# Substitutions in a minibinder against a Carnobacteriaceae thioesterase-like protein

The target is a fluoroacetyl-CoA-specific thioesterase-like domain-containing protein from Carnobacteriaceae.

Target sequence: MFNTYEKIFTVKESETAEAVGSGSVPVLSTPHMIAYMENTAMDLISEELNETDTSVGVLINVNHLAPTAVNKVVSVEAKQTDKSGKEYTYEIKAYVDEKLIGKATHKRMIVDKEEFMKK

Starting binder: RFYRELSREELIEMLEEILGEDLAEEVLGNMEKLSKRDLRFLIEAYFTAKRMETLEEKQRFVQEQLKRMENPELAAGVIEAIKEVLKREQ

Predicted complex (target, then binder):
Amino acid sequence: MFNTYEKIFTVKESETAEAVGSGSVPVLSTPHMIAYMENTAMDLISEELNETDTSVGVLINVNHLAPTAVNKVVSVEAKQTDKSGKEYTYEIKAYVDEKLIGKATHKRMIVDKEEFMKK
Amino acid sequence: RFYRELSREELIEMLEEILGEDLAEEVLGNMEKLSKRDLRFLIEAYFTAKRMETLEEKQRFVQEQLKRMENPELAAGVIEAIKEVLKREQ
């Protein structure tokens, strides 16, 4: 329970494959579904961060399983499945109502904000 | 476990933890009658709103979730309790 976070996103016209140039159809683009997924994992890990740290995404492996129209509500849930040093691994699922529309494995690293920005 | 894998009783327990004793007592009858889907959507609404910048945004967002409820009359009381929690967390 404490290793899990769930939040919602409403699909905007600007987030469609057609709008972002990743396809020709006016449905939620894969890049923006990924953005929802990473945002959810970021909020989950934020409870582990001190004030000088942030997290950065370092890997995402995603399946986009179904199309989603503009104005549909996407529910995204993230679960931490592993921690190794500063690297955290997540399983992430996205739904419209009870329909699974996507799933991912995602990795984030905790980094010092100032040190990361100097690179 | 993902929230979708929780029982109705477990979802009610989560809402009770979110609301705290006084608010949970006020809406327990509502929570006990709500579907698992509505209970989960209420928990989702809280965690989505929690990261918004202003109290006005948080409360407006939570109120808007009535549209998604199977039983909006029962959910309304719980939504008011969630709005009060968000206010107390300011």

Every structure and binding outcome here comes from prediction, and none has been measured.

## 1. R1→G and Y3→F

The variant with R1→G and Y3→F ranks far lower than the start, which remains the working design. In the binder's N-terminal loop, R1 only grazes target M1, T4 and K79, while Y3 lies against target T4 and E6. Without the arginine side chain and the tyrosine hydroxyl, the binder cannot be placed reliably. A floppier terminus or the missing hydroxyl could be responsible, but the pair does not separate them.

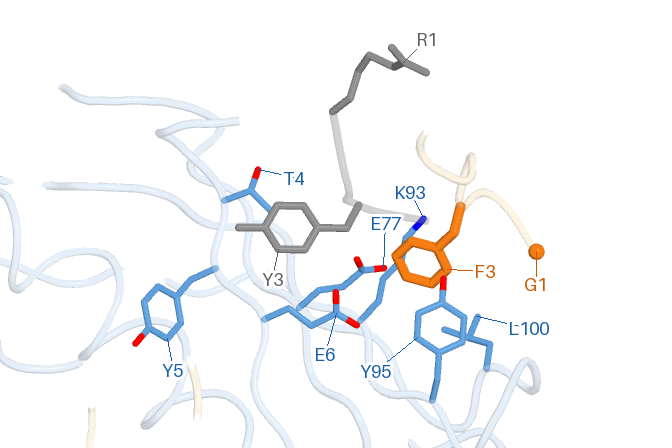
R1→G and Y3→F laid onto the working design's pose near target T4, Y5 and E6, with old side chains gray, new ones orange and target residues blue. Throughout, dashed lines are the polar contacts of just the one model drawn; only those that persist from model to model count as bonds in the text.

## 2. F41→K

F41→K is predicted to bind far worse and is dropped. F41, in the binder's third helix, has no consistent contact with the target at this stage, and the lysine variant has no dependable pose, so contacts do not explain the result. Possibly the ring supports local packing that a charged side chain upsets.

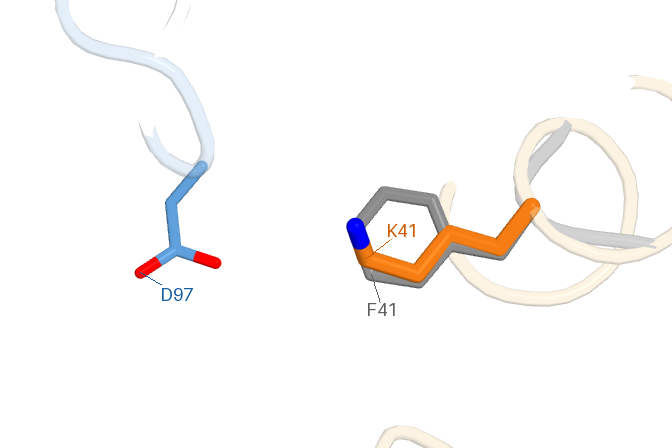
F41→K laid onto the working design's pose, with target D97.

## 3. E44→W

E44→W is expected to hurt badly, so the glutamate stays. From helix 3, binder E44 rests on target E6 and I8 and hydrogen bonds to target S75. Its charge sits close to the like charge of target E6, yet replacing it with tryptophan leaves no convincing complex. An indole may be too bulky to fit between the helix and the target's strands.

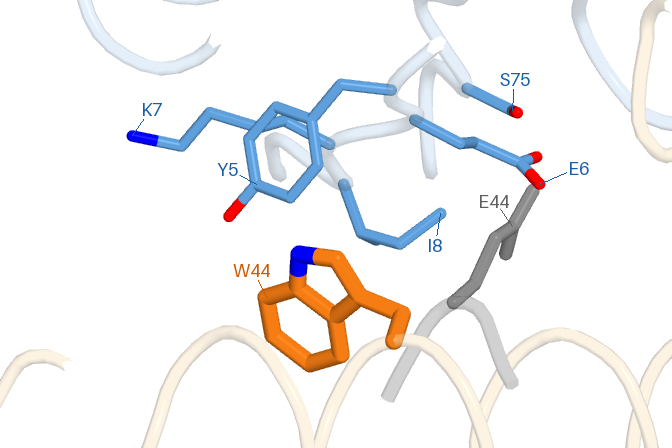
E44→W beside target E6, K7, I8 and S75.

## 4. F47→N

F47→N ranks higher and enters the working design. Binder F47, in helix 3, lies against target Y5 and shares a backbone hydrogen bond with it. Asparagine keeps these interactions and adds a hydrogen bond to the backbone of target E6. The likely lesson is that this strand offers main-chain polar groups, which an amide can satisfy and a phenyl ring cannot.

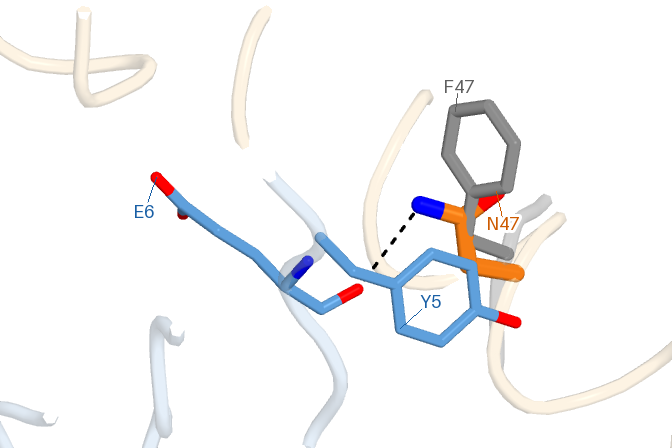
F47→N with target Y5 and E6.

## 5. Y3→N

With Y3→N, predicted binding is much worse, and the tyrosine is retained. In the working design, binder Y3 spreads across target T4, Y5 and E6, with a backbone hydrogen bond to the last of these. The variant has no trustworthy placement. Asparagine is probably too small to cover the stretch of strand that the ring does.

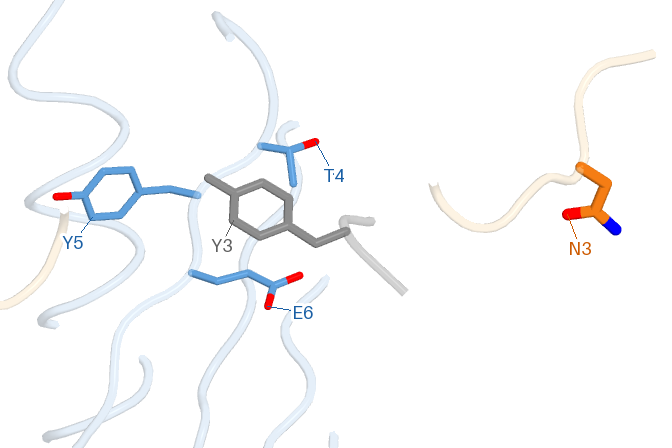
Y3→N overlaid on the working design's pose, alongside target T4, Y5 and E6.

## 6. T48→D and Q65→M

Together, T48→D and Q65→M rank far lower, and neither is kept. Binder T48, in helix 3, touches target I8 and hydrogen bonds to its backbone, while Q65, in helix 4, just brushes the same residue. No reliable pose emerges for the variant. Aspartate would bring a charge against the strand and could not donate a hydrogen bond as threonine can, though the methionine may share the blame.

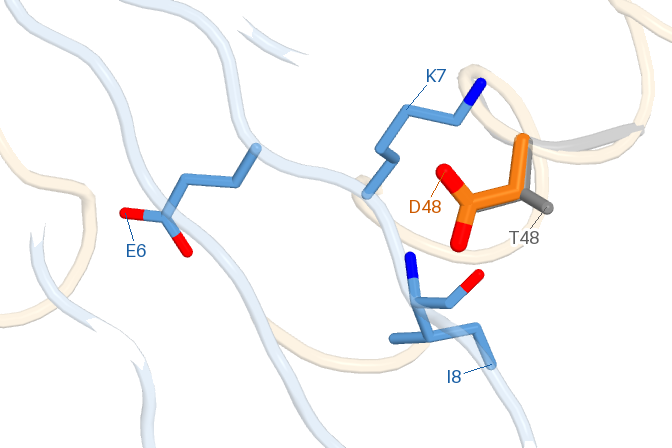
T48→D laid onto the working design's pose near target E6, K7 and I8.

## 7. Y3→K

Y3→K is also expected to hurt greatly and is set aside. The binder's tyrosine covers target T4, Y5 and E6, whereas with lysine the docking becomes uncertain. A positive charge might look suited to target E6, but this result and the asparagine variant both suggest that the site prefers tyrosine's broad, flat side chain.

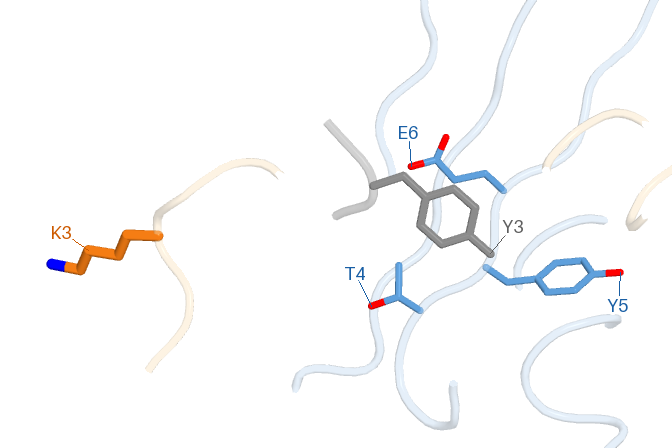
Y3→K superposed on the working design's pose, with target T4, Y5 and E6.

## 8. F2→H and Y3→H

The pair F2→H and Y3→H ranks far below the working design, which stands. Binder F2 nestles among target E77, A78, K79, E91 and K93, presumably against the aliphatic parts of those mostly charged residues, while Y3 lies along target T4 to E6. The histidine variant finds no clear binding mode. Smaller, more polar rings may fill these sites poorly, although neither substitution is tested alone.

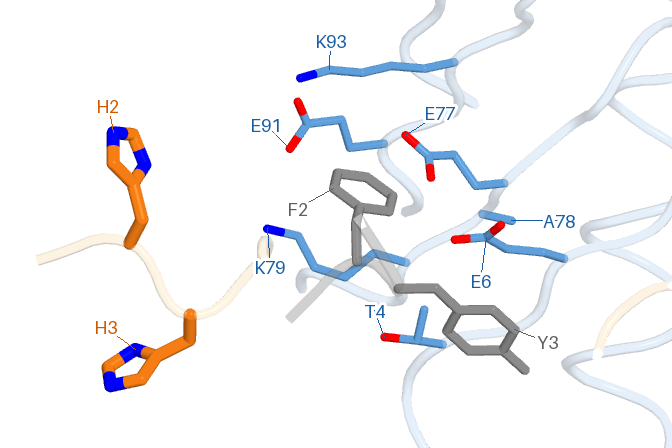
F2→H and Y3→H laid onto the working design's pose among target T4, E6, E77, A78, K79, E91 and K93.

## 9. E44→D

E44→D is predicted to bind much worse and is not carried forward. The shorter acid still touches target I8 and now hydrogen bonds to its backbone, but it gives up glutamate's contacts with target E6 and S75. The whole pose shifts. Binder R1 loses its backbone hydrogen bond to target T4, and binder F2 leaves target K79 and E91 while picking up T4. New contacts from binder R4 to target Y95 and E98 apparently do not compensate. Holding the charge closer to the helix seems to be incompatible with the original fit.

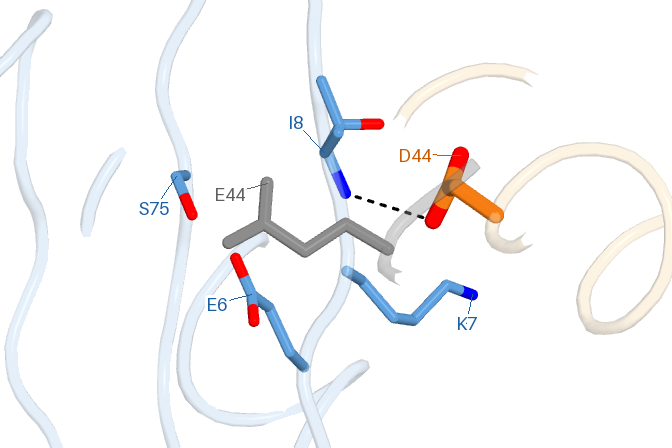
E44→D with target E6, K7, I8 and S75.

## 10. R51→H and R68→N

Combining R51→H with R68→N gives a variant that ranks far higher, and both join the working design. In helix 3, binder R51 forms a salt bridge with target D43 and hydrogen bonds to its backbone and to target S46. Histidine stays against D43 but also rests on target Y5 and hydrogen bonds to it. In helix 4, binder R68 leans on target V73, which the asparagine hardly reaches.

Elsewhere, binder F41 now settles onto target I8 and V73 and binder E44 meets target K7, while binder F2 loses target K93. Shortening the arginines may let helix 3 seat more closely on the strands, outweighing the lost salt bridge. Neither substitution can take the credit alone.

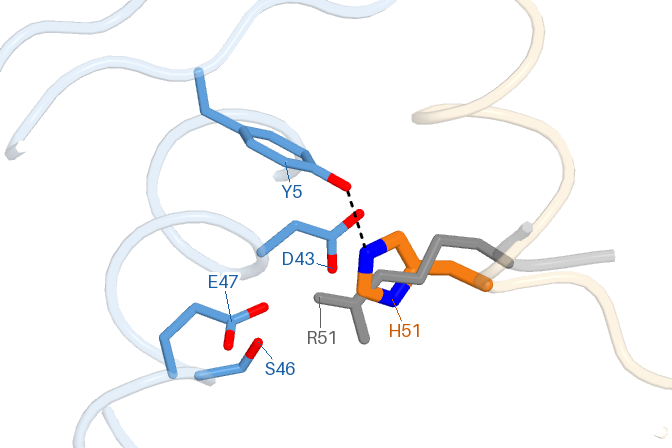
R51→H with target Y5, D43, S46 and E47.

## 11. N47→R

N47→R leaves the ranking essentially unchanged, and the working design keeps asparagine. Arginine preserves the interactions with target Y5 and exchanges the hydrogen bond to the backbone of target E6 for a salt bridge with its side chain. The binder's loop gains contacts with target E77 and K93 but loses backbone hydrogen bonds to target T4 and E6. These trades appear to cancel, suggesting that position 47 can engage target E6 in either way.

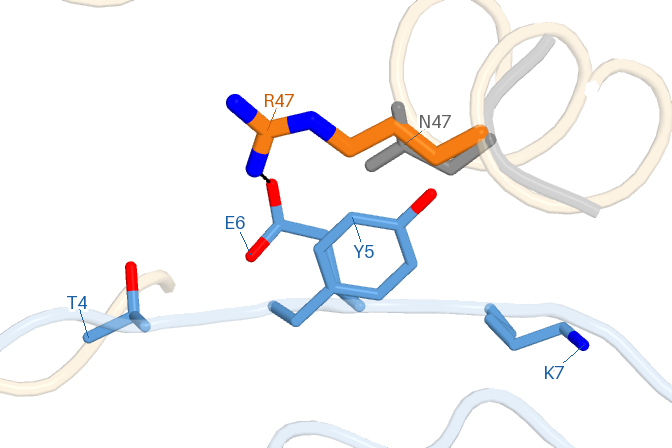
N47→R alongside target T4, Y5, E6 and K7.

## 12. R4→H

Predicted binding falls sharply with R4→H, so arginine stays. From the binder's loop, R4 lies on target Y95, hydrogen bonds to the backbone of target D97 and forms a salt bridge with target E98. Histidine still touches Y95 and hydrogen bonds to target E77 and E98, but the salt bridge and the D97 bond are gone. This acidic patch probably rewards arginine's reach and full positive charge.

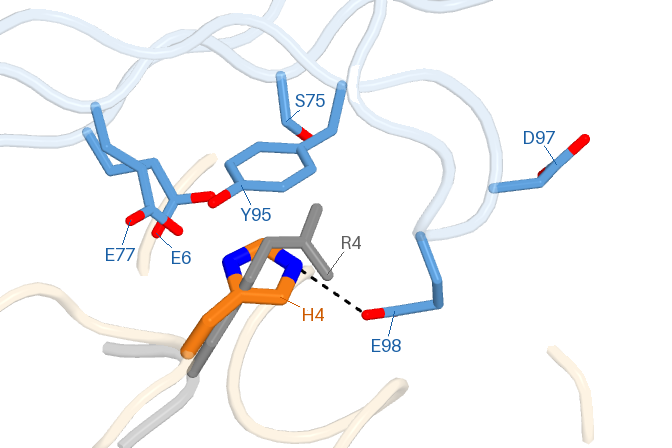
R4→H among target E77, Y95, D97 and E98.

## 13. E44→R and T48→M

E44→R with T48→M ranks far lower, and both are discarded. Binder R44 forms a salt bridge with target E77 and hydrogen bonds to target T4, abandoning glutamate's contacts with target K7, I8 and S75. Binder M48 lies on target Y5, without threonine's hydrogen bond to the backbone of target I8. The pose shifts, and the binder's loop loses its backbone bonds to target T4 and E6. The new contacts seem to come at the cost of a better alignment, though either substitution could drive the move.

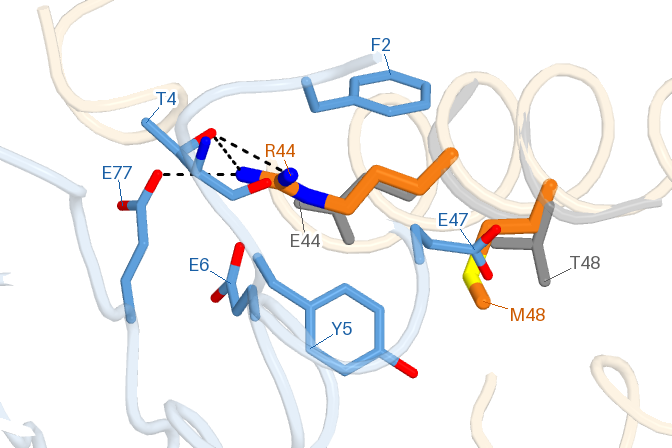
E44→R and T48→M, with the old binder laid onto the new pose, near target T4, Y5, E6 and E77.

## 14. L6→E

L6→E is expected to hurt severely and is left out. Binder L6 sits in the N-terminal loop with no persistent target contact, yet the glutamate variant cannot be docked with confidence. The contacts offer no explanation. The leucine may help hold the loop against the binder's own helices.

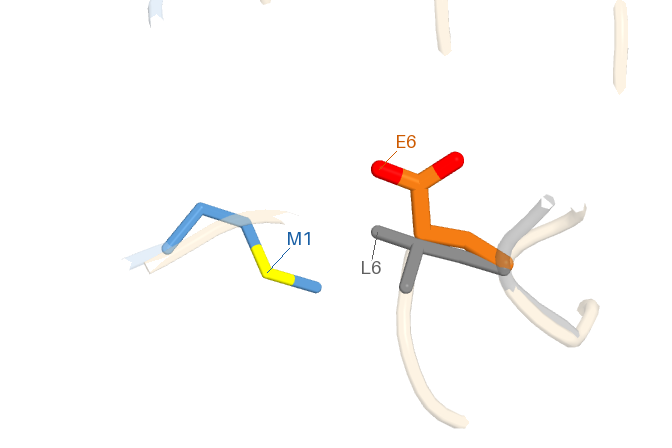
Binder L6→E laid onto the working design's pose, with target M1.

## 15. T48→W and Q65→I

The variant carrying T48→W and Q65→I is predicted to bind far worse, leaving the working design as it is. Binder T48 contacts target K7 and hydrogen bonds to the backbone of target I8, on which binder Q65 now rests. After the substitutions there is no credible pose. Tryptophan plausibly crowds a site suited to a small hydroxyl side chain, but the isoleucine's part is unresolved.

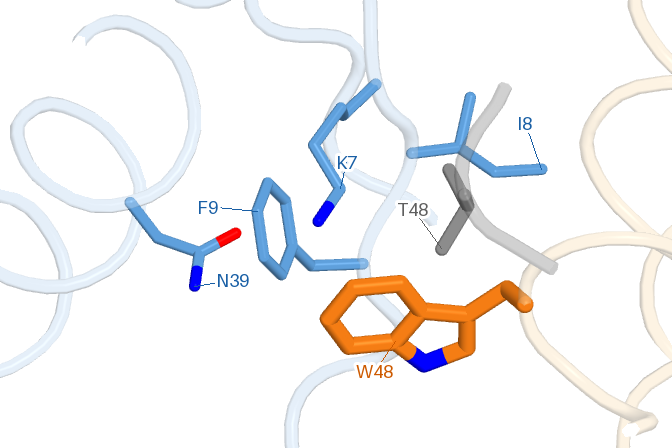
T48→W near target K7, I8, F9 and N39.

## 16. E44→A

E44→A is expected to help and is carried forward. Alanine stays against target E6 and K7 and removes the like-charge pairing with E6, at the price of the contact with target I8 and the hydrogen bond to target S75. Binder F2, Y3 and R4 gain contacts with target K93, Y5 and E77, respectively, while backbone hydrogen bonds from binder Y3 to target E6 and from binder N47 to target Y5 disappear. Given how tryptophan, aspartate and the arginine-containing pair fare, the simplest inference is that this position prefers a side chain that is both small and uncharged.

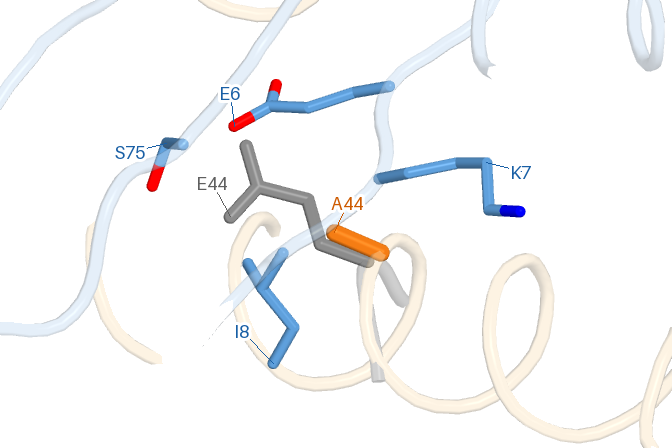
E44→A beside target E6, K7, I8 and S75.

## What the predictions favor

The best design carries E44→A, F47→N, R51→H and R68→N. It ranks far higher than the start, and its interface is predicted with confidence.

Final binder: RFYRELSREELIEMLEEILGEDLAEEVLGNMEKLSKRDLRFLIAAYNTAKHMETLEEKQRFVQEQLKNMENPELAAGVIEAIKEVLKREQ

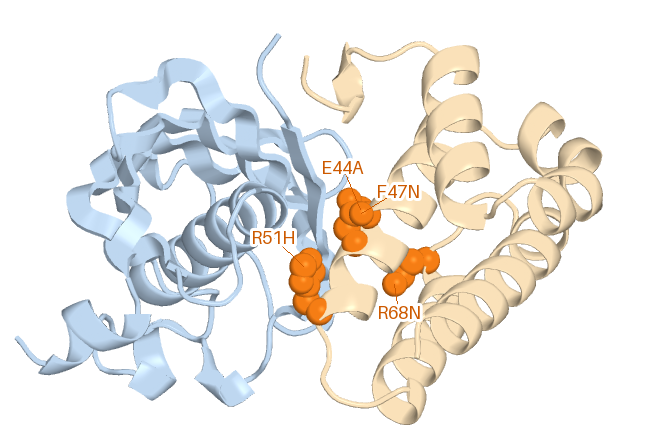
The whole final complex, with the target pale blue, the binder pale orange and side chains that differ from the start as orange spheres.

The predictions favor a binder that holds the target's strands with its N-terminal loop and third helix. In the loop, they favor phenylalanine at position 2 for the patch around target A78, tyrosine at 3 along target T4 to E6, and arginine at 4 to pair with target E77 and E98.

Along helix 3, they favor phenylalanine at 41 over target I8 and V73, a small neutral residue at 44, and asparagine or arginine at 47 to engage target E6. Threonine at 48 bonds to the backbone of target I8, and histidine at 51 bonds to target Y5, accompanied by asparagine at 68 in helix 4, although the evidence at these positions comes only from paired substitutions. Around this core, binder F61 and Q65 cover target I8, and binder R37, R40 and K50 form salt bridges with target D97, E6 and E47, respectively; none is tested individually.

The predictions argue against bulk or charge at binder position 44, replacing the loop's aromatic residues or R4 and, less certainly, losing the hydroxyl at 48. They also disfavor putting a charge in place of binder L6 or F41, even when the residue appears to make no lasting contact with the target.